# A nanobody against inosine/xanthosine triphosphatase

The target is inosine/xanthosine triphosphatase from Acidianus.

Target sequence: MKFYLGTTSKLKLSAVEEVLKNYVTDYEFLAFNSHSGVPITPWNEEIIKGARNRAENLRKKFLDNDGVYVGLESGLVERFGSVYEETWCVIIFREKEFSAYSSGLRLPSEIVEKIRQGIPHSDIMDEISRKFNSSPKDTWGLYTKFKLTRKCEIKEAFRNALVMMLTYEQASII

Starting nanobody, numbered sequentially like the target: QVQLQESGGGLVQAGGSLRLSCAASGSTSGIEGMGWYRQAPGKQREFVAISQGDKTFYAGSVKGRFTISRDNAKNTVYLQMNSLEPEDTAVYYCNVWVDGKDYWGQGTQVTVSA

In silico complex, binder last:
């Protein structure tokens, strides 16, 4: 199975490969930077739009009809008066879209206020990381004292979208 | 900022072989991948092969017959085409991907006679 990944992030590539090893016996992947077309800290529907854009840009560029095109995007979702950080995955295979998302972690209201004032979530995480001498790229790690990690978040999103694609093909041999 | 020059096309009988070359020049240090596409008359351009590092993808129709390879010292990608069939007749285009943009060669004609 040939995967085109819309990211060059080492963390995302590692997460994707760990999932693939559990669900696909014969896979290879190529990785490319792909533009999301959404803000650095996307909100609500912007998250899936960014993930979709990353996958669709690869599909339109490479034109491999047997390719599996993957987009991953993290961002913030408003749910019942609170804000959660989630990752979304869009997979495009043979003109069909499969999408799913991770669980979410609720952000403290003080952090949400800074983000609404225009401070990127990544910059806030960098500041917190420096204060505690921790990695700035692990939002879930910083919020949970590393009981959960951003790798876990990304794996969940990709796993869910991948399984939806795999089971659709088996069930729909159409 | 990247210029591509294909060569090696021509006329060959079915079952024969050709080797295409594509030399890249200009700002080549950021090349993320190199590949081959083809377009038959009246049809859309289609994927043939791509190389990134030591990894290669092939279209199902050419897998086992075509081999992509690279000479990084010369910034050149090759396509060895074996067991050619009339359906392989097309203009073959070299392609490179650099920082979210792609660059195309002018194409080289491959014609496979029955």
């Amino acid at each position: 199975m040939k995967f085109y990944l819309g990211t060059t992030s080492k963390l995302k590539l590692s997460a994707v490969e760990e999932v693939l090893k559990n669900y696909v016996t014969d896979y290879e992947f190529l990785a490319f930077n792909s533009h999301s077309g959404v803000p650095i800290t996307p909100w609500n529907e912007e998250i899936i739009k960014g993930a979709r854009n990353r996958a669709e840009n690869l599909r339109k560029k490479f034109l491999d009809n047997d390719g599996v095109y993957v987009g991953l995007e993290s961002g913030l979702v408003e749910r019942f008066g609170s804000v959660y950080e989630e990752t979304w995955c869009v997979i495009i295979f043979r003109e069909k879209e499969f999408s799913a998302y991770s669980s979410g972690l609720r952000l403290p209201s003080e952090i949400v206020e800074k983000i609404r004032q225009g401070i990127p979530h990544s910059d806030i995480m960098d500041e917190i990381s420096r204060k505690f001498n921790s990695s700035p790229k692990d939002t879930w790690g910083l919020y949970t004292k590393f009981k959960l990690t951003r790798k876990c978040e990304i794996k969940e999103a990709f796993r869910n979208a991948l399984v939806m694609m795999l089971t659709y093909e088996q069930a729909s041999i159409i | 900022q990247v210029q591509l020059q294909e060569s090696g096309g021509g006329l060959v009988q079915a079952g024969g072989s050709l080797r295409l070359s594509c030399a890249a020049s200009g700002s080549t240090s950021g090349i993320e991948g190199m590949g081959w596409y083809r377009q038959a008359p009246g049809k859309q351009r289609e994927f043939v092969a791509i190389s990134q590092g030591d990894k290669t993808f092939y279209a199902g129709s050419v897998k086992g017959r075509f081999t992509i390879s690279r000479d990084n010292a010369k910034n050149t990608v090759y396509l060895q085409m074996n067991s050619l069939e009339p359906e392989d007749t097309a203009v073959y285009y070299c392609n490179v991907w650099v920082d979210g943009k792609d660059y195309w060669g002018q194409g080289t004609q491959v014609t496979v006679s029955a």

All structures and effects on binding described here are computer predictions, not measurements.

## CDR1 and CDR2 along the target's strands

The first variant carries E32D/Y58F. The binder's Glu32, in CDR1, rests against target Phe32, while its Tyr58, in CDR2, forms a backbone hydrogen bond with target Lys2. The pair is computed to be unfavorable, so the starting design remains the parent sequence.

Phe58 preserves the backbone bond, but Asp32 finds no lasting partner, and binder Asn95 loses a hydrogen bond to target Lys61. Aspartate, one methylene shorter than glutamate, may fail to reach the ring, although the two mutations are not tested separately.

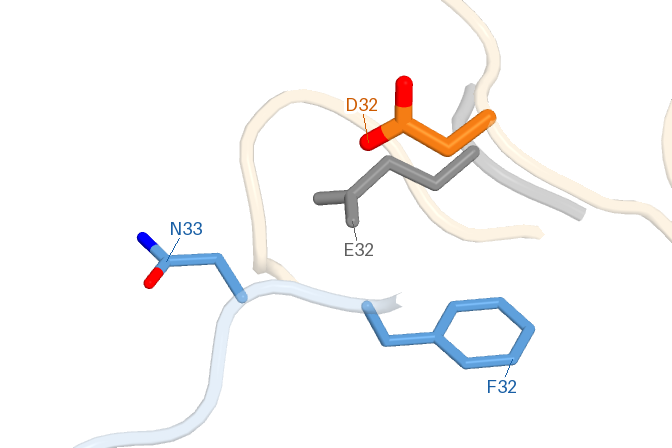
E32D near target Phe32 and Asn33, with the old side chain in gray, the new one in orange and target residues in blue. The close-ups each come from a single predicted structure, whose polar contacts are dashed; some don't hold up in repeat predictions, and the text doesn't count them.

Q52Y alters a CDR2 glutamine that lies against target Leu30 and Phe32 and hydrogen-bonds to the backbone of Ala31. The calculation strongly disfavors it.

Tyr52 still meets Phe32, but it leaves Leu30 and bonds to the backbone of target Asn33 instead. The binder's framework also shifts, with Tyr37 losing its hydrogen bond to the backbone of target Phe62. A rigid ring probably cannot occupy the glutamine's place without disturbing how the binder sits.

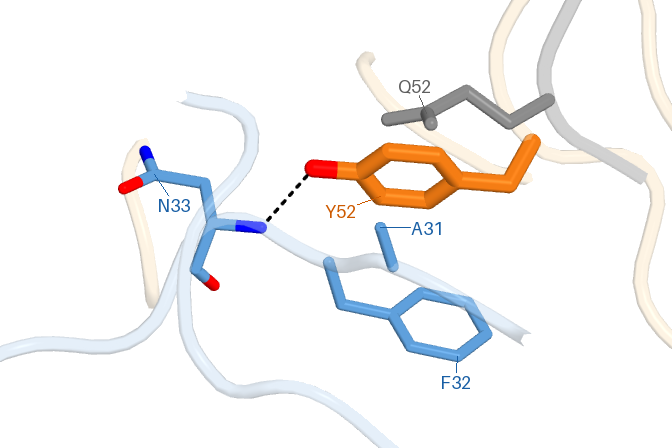
Q52Y with target Ala31, Phe32 and Asn33, the old binder superposed on the new pose.

## CDR3 and the helix bearing Lys61

N95Y/W97Q changes two CDR3 residues. Asn95 hydrogen-bonds to target Lys61, and Trp97 touches Phe32 on a target strand as well as Lys61 and Phe62 on a helix. This variant comes out far behind in the prediction.

Tyr95 maintains a bond to Lys61, whereas Gln97 reaches only Phe32, and binder Tyr37 lets go of Phe62. Loss of the broad indole ring between strand and helix is a plausible cause, but the bulk added at position 95 could contribute.

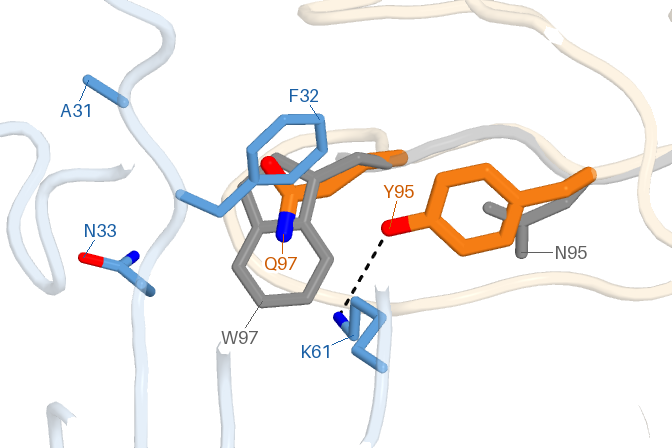
N95Y/W97Q with target Ala31, Phe32, Asn33 and Lys61, the old binder superposed on the new pose.

D102K reverses the charge of a CDR3 aspartate that touches target Lys61 and forms a salt bridge with it. The mutation is computed to be favorable, and this variant becomes the parent sequence.

Lys102 lies against both Lys61 and Phe62. Binder Trp97 now also reaches target Leu58, Tyr37 reaches target Leu63, and the backbone of Asp99 bonds to target His35, although Asn95 loses its hydrogen bond. Exposed salt bridges often contribute little because water competes for both charges. Here a longer side chain, together with a closer fit of the surrounding residues, appears to be worth more.

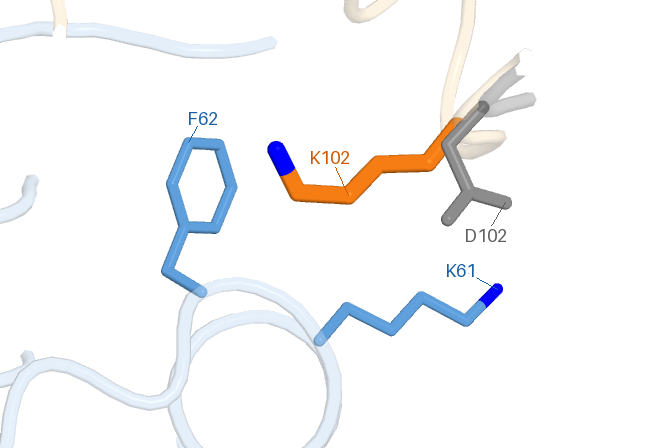
D102K beside target Lys61 and Phe62.

## Around target Phe32, Asn33 and Phe62

G33I adds a branched side chain in CDR1, where the binder's Gly33 only grazes target Phe32. It is heavily disfavored by the calculation.

Ile33 contacts both Phe32 and Phe62, but binder Ile50 loses its contact with Phe32, and binder Glu32 loses the hold it has on target Asn33 in this parent. The isoleucine may crowd an already occupied site or strain a loop that relies on glycine's flexibility. New hydrophobic contacts can come at the expense of existing ones.

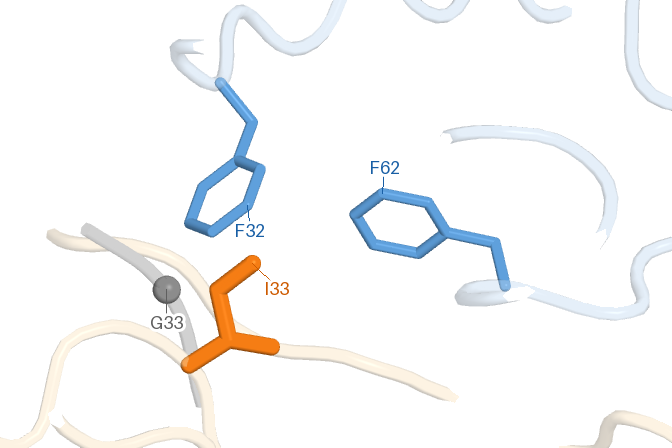
G33I beside target Phe32 and Phe62.

The variant I50T/G100I involves two loops. Ile50, in CDR2, touches target Leu30, Phe32 and Phe62, while Gly100, in CDR3, uses its backbone to bond with target Asn33 and Lys61. The prediction puts this pair well behind the parent sequence.

Thr50 retains only Leu30. Ile100 keeps the bond to Lys61 and lies along target Asn33, Ser34 and His35. The smaller, more polar threonine seems a poor partner for the two phenylalanines, though this variant alone cannot apportion the loss.

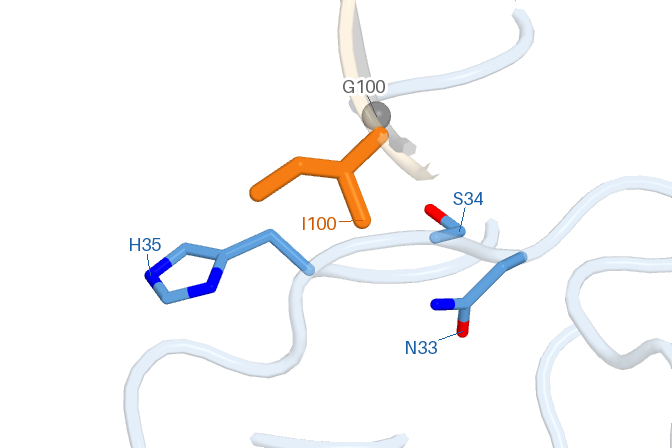
G100I beside target Asn33, Ser34 and His35.

W97L replaces the CDR3 tryptophan alone. In the current parent it contacts target Phe32, Leu58, Lys61 and Phe62 and hydrogen-bonds to the backbone of Asn33. The computed effect is very unfavorable.

Leu97 touches only Phe32, just as Gln97 does. Since a nonpolar and a polar replacement both lose the helix, the position probably needs the reach and flat surface of the indole, and hydrophobicity alone is insufficient.

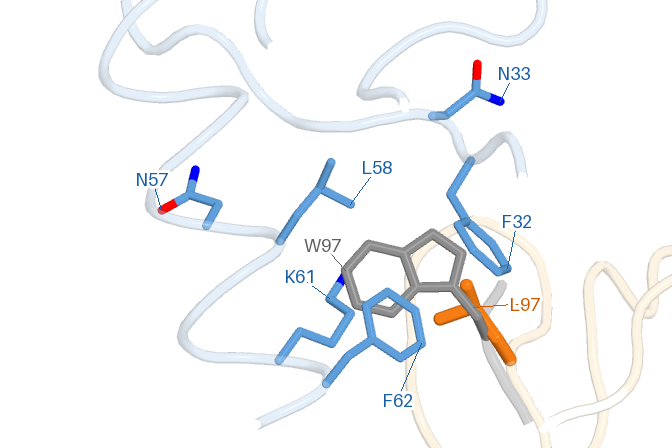
W97L among target Phe32, Asn33, Asn57, Leu58, Lys61 and Phe62.

## Loop contacts from Lys2 to His35 of the target

In F57Y/D99L, the first mutation affects a CDR2 ring spread over target Lys2, Phe3, Tyr4, Glu28, Phe29 and Leu30. The second removes a CDR3 aspartate that hydrogen-bonds to target Asn33 and, through its backbone, to His35. The calculation disfavors the combination by a wide margin.

The model cannot place this variant reliably, so there are no new contacts to interpret. An added hydroxyl might fit badly against the strands, or the aspartate's polar contact might be missed.

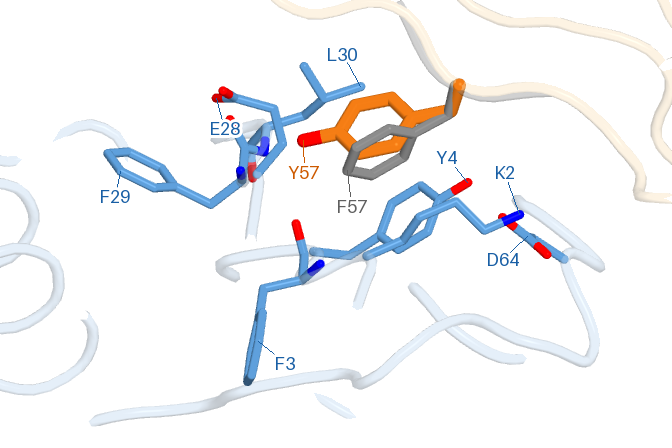
F57Y near target Lys2 to Tyr4, Glu28 to Leu30 and Asp64, the variant superposed on the parent's pose.

E32Y/G33P rewrites adjacent CDR1 positions. Binder Glu32 touches target Asn33 and bonds to its backbone, and binder Gly33 makes only glancing contact with target Phe32. This variant also falls far behind in the prediction.

Again, no dependable binding arrangement emerges. Proline restricts the backbone much more than glycine and could reshape the loop, but its effect cannot be separated from that of the tyrosine.

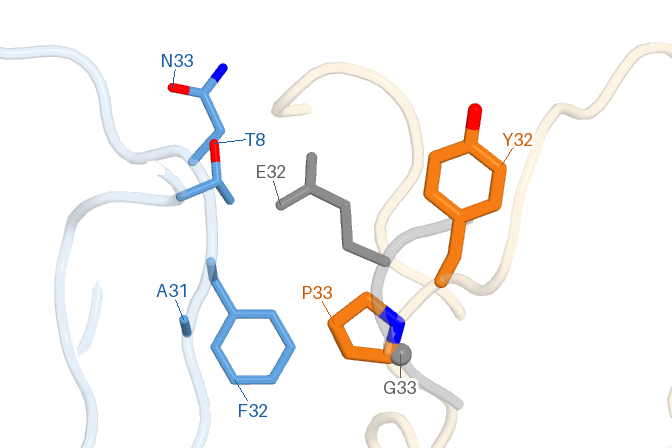
E32Y/G33P near target Thr8, Ala31, Phe32 and Asn33, the variant superposed on the parent's pose.

Q52I/D99H replaces two hydrogen-bonding residues of the binder: Gln52, which bonds to the backbone of target Ala31 between Leu30 and Phe32, and Asp99, which bonds to target Asn33 and His35. Together the mutations are computed to be strongly unfavorable.

Ile52 touches Leu30, Phe32 and Phe62 but has no polar group for Ala31, and binder Ile50 loses Phe32. His99 makes no persistent contact. Both replacements tried at position 52 give up the Ala31 bond, which suggests that it matters, although the change at 99 may share responsibility here.

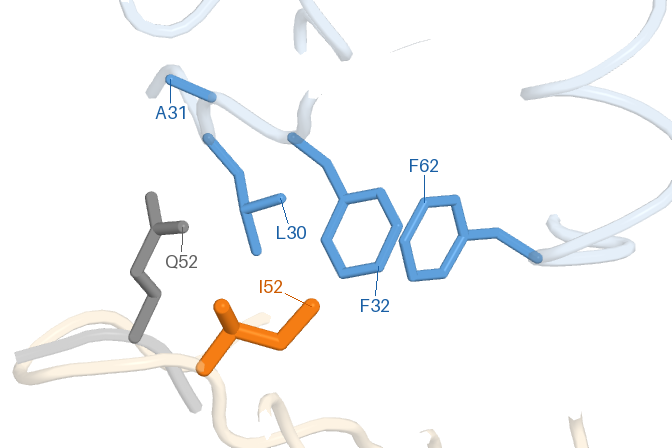
Q52I among target Leu30, Ala31, Phe32 and Phe62.

## The strand face and the end of the helix

F57V/K102Q shrinks the CDR2 ring that covers target Lys2 to Tyr4 and Glu28 to Leu30, and neutralizes the CDR3 lysine lying against target Lys61 and Phe62. The pair comes out ahead in the prediction, and both mutations pass into the parent sequence.

Val57 keeps contact with Lys2, Glu28 and Leu30. Gln102 touches Lys61 and hydrogen-bonds to its backbone, while the binder's framework Phe47 gains Phe62 and its Glu32 releases target Asn33. Glutamine may suit this site because it offers length and a hydrogen bond without placing a positive charge beside Lys61. Neither mutation can be credited alone, but an aromatic ring at 57 is evidently dispensable in this combination.

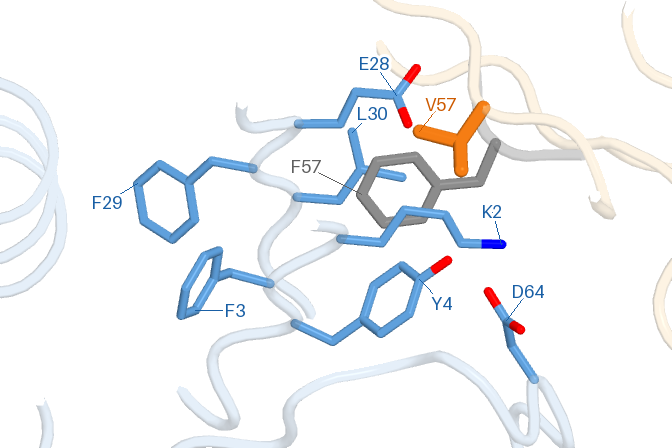
F57V near target Lys2 to Tyr4, Glu28 to Leu30 and Asp64.

Y58M changes the neighboring CDR2 residue, whose backbone bonds to target Lys2. It is computed to be essentially neutral, and the parent sequence keeps its tyrosine.

Met58 merely brushes target Lys2 and Glu28. The tyrosine ring therefore seems to contribute little, which hints that Asp32 is the costlier half of the earlier E32D/Y58F variant.

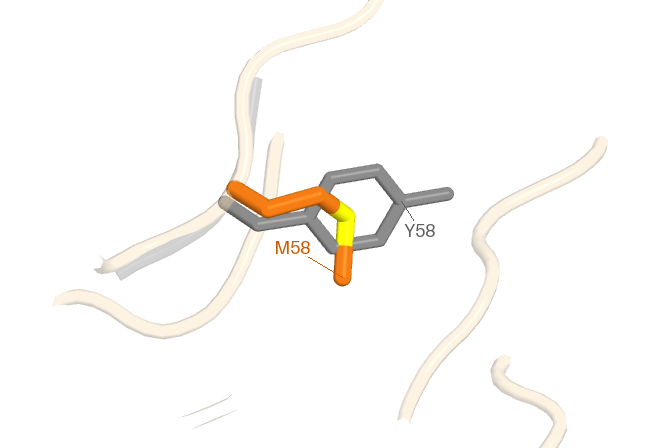
Y58M, with no target residue near enough to be drawn.

## The CDR3 tip and its CDR2 counterparts

G100F/Q102Y introduces two aromatic rings into CDR3. Gly100 bonds to target Lys61 through its own backbone, and Gln102 touches that lysine and bonds to its backbone. The variant is sharply disfavored by the calculation.

Phe100 keeps its bond and lies along target Asn33, Ser34 and His35, and Tyr102 bonds to the backbones of both Lys61 and Phe62. Elsewhere, however, binder Phe47 loses Phe62, Ile50 loses Phe32, and Tyr58 loses its bond to Lys2. The added bulk may tilt the binder, trading central contacts for peripheral ones.

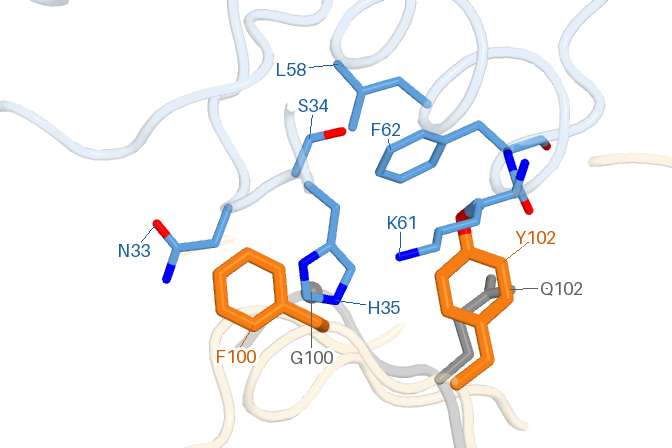
G100F/Q102Y with target Asn33, Ser34, His35, Leu58, Lys61 and Phe62.

K55E/G100L reverses the charge of a CDR2 lysine that touches target Leu30 and bonds to the backbone of Phe29. It also replaces the glycine bonded to target Lys61. The prediction places it far behind the parent sequence.

The binder adopts a different pose, with Glu55 only skimming target Thr8 and Ala31 to Asn33, and Leu100 against target Asn53. Glutamate cannot donate a hydrogen bond to a backbone carbonyl as lysine can, and nearby target Glu28 may repel it.

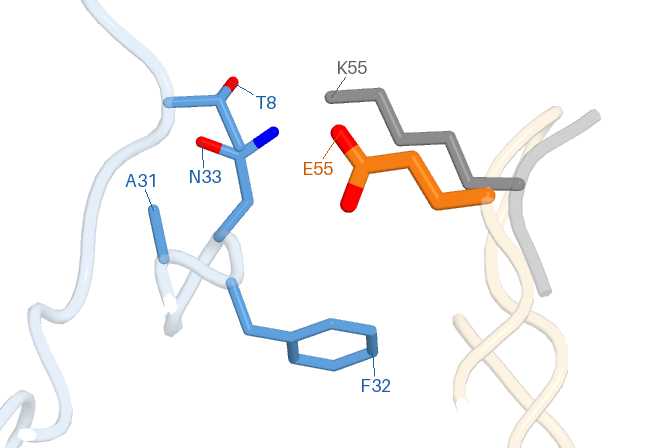
K55E near target Thr8, Ala31, Phe32 and Asn33, the old binder superposed on the new pose.

I50T/G100L combines the same replacement of Gly100, the backbone partner of target Lys61, with a change to binder Ile50, which here touches target Phe32 and Phe62. The result is computed to be highly unfavorable.

No trustworthy complex is obtained, so contacts cannot explain the loss. Both variants containing Thr50 fare badly, but both also alter position 100.

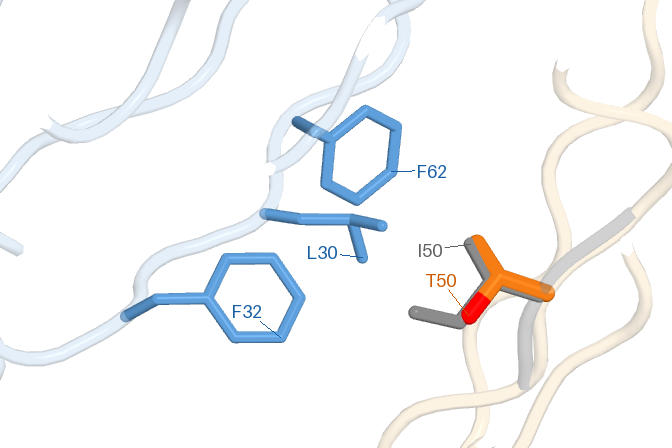
I50T near target Leu30, Phe32 and Phe62, the variant superposed on the parent's pose.

G100L by itself replaces the CDR3 glycine whose backbone bonds to target Lys61. It comes out about level in the prediction, and the parent sequence is unchanged.

Leu100 preserves the bond and lies along target Asn33, Ser34 and His35, while binder Gln102 loses its packing against Lys61. Because leucine is tolerated on its own, K55E and I50T are the likely sources of the losses in the two preceding variants. The extra contact with this stretch of the target brings no apparent benefit.

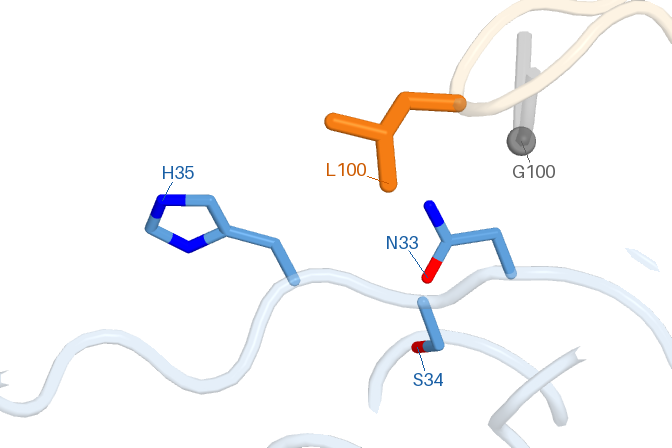
G100L beside target Asn33, Ser34 and His35.

## What the target asks of a binder

The best design differs from the start by F57V/D102Q. It comes out far ahead of the start in the prediction, and its interface is modelled with confidence.

Final sequence: QVQLQESGGGLVQAGGSLRLSCAASGSTSGIEGMGWYRQAPGKQREFVAISQGDKTVYAGSVKGRFTISRDNAKNTVYLQMNSLEPEDTAVYYCNVWVDGKQYWGQGTQVTVSA

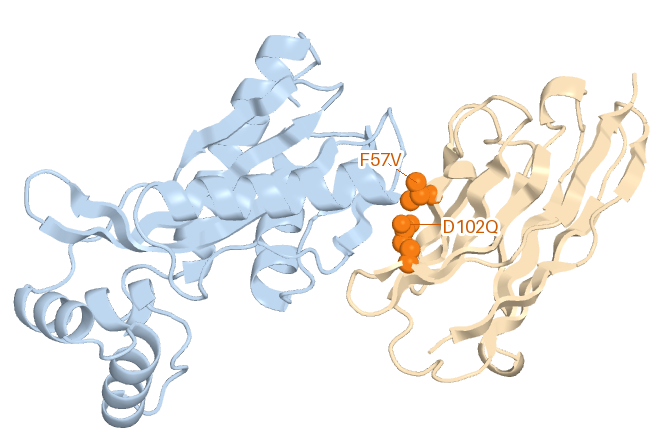
The final complex, with the target in pale blue, the binder in pale orange and the side chains that differ from the start as orange spheres.

The predictions favor a binder that covers target Phe32 and Phe62 with well-fitted nonpolar side chains. In the binder, this means tryptophan at 97, reaching across to target Leu58 and Lys61, and isoleucine at 50, supported by framework Tyr37 and Phe47. Glycine at 33 appears to leave these residues room.

Around that core, the calculations favor hydrogen bonds to the target's backbone: binder Gln52 to Ala31, Lys55 to Phe29, and Tyr37 to Phe62. Position 102 does well with a long, flexible side chain such as glutamine, and needs no salt bridge to target Lys61. Valine suffices at 57 alongside Gln102, while 58 accepts methionine and 100 accepts leucine. Asp99, bonded to target Asn33, is worth retaining, although it is only ever replaced together with another residue.

The changes to avoid, according to the predictions, are smaller side chains at binder positions 97 and 50, bulk at 33, loss of the glutamine at 52, a negative charge at 55, and aromatic rings at both 100 and 102.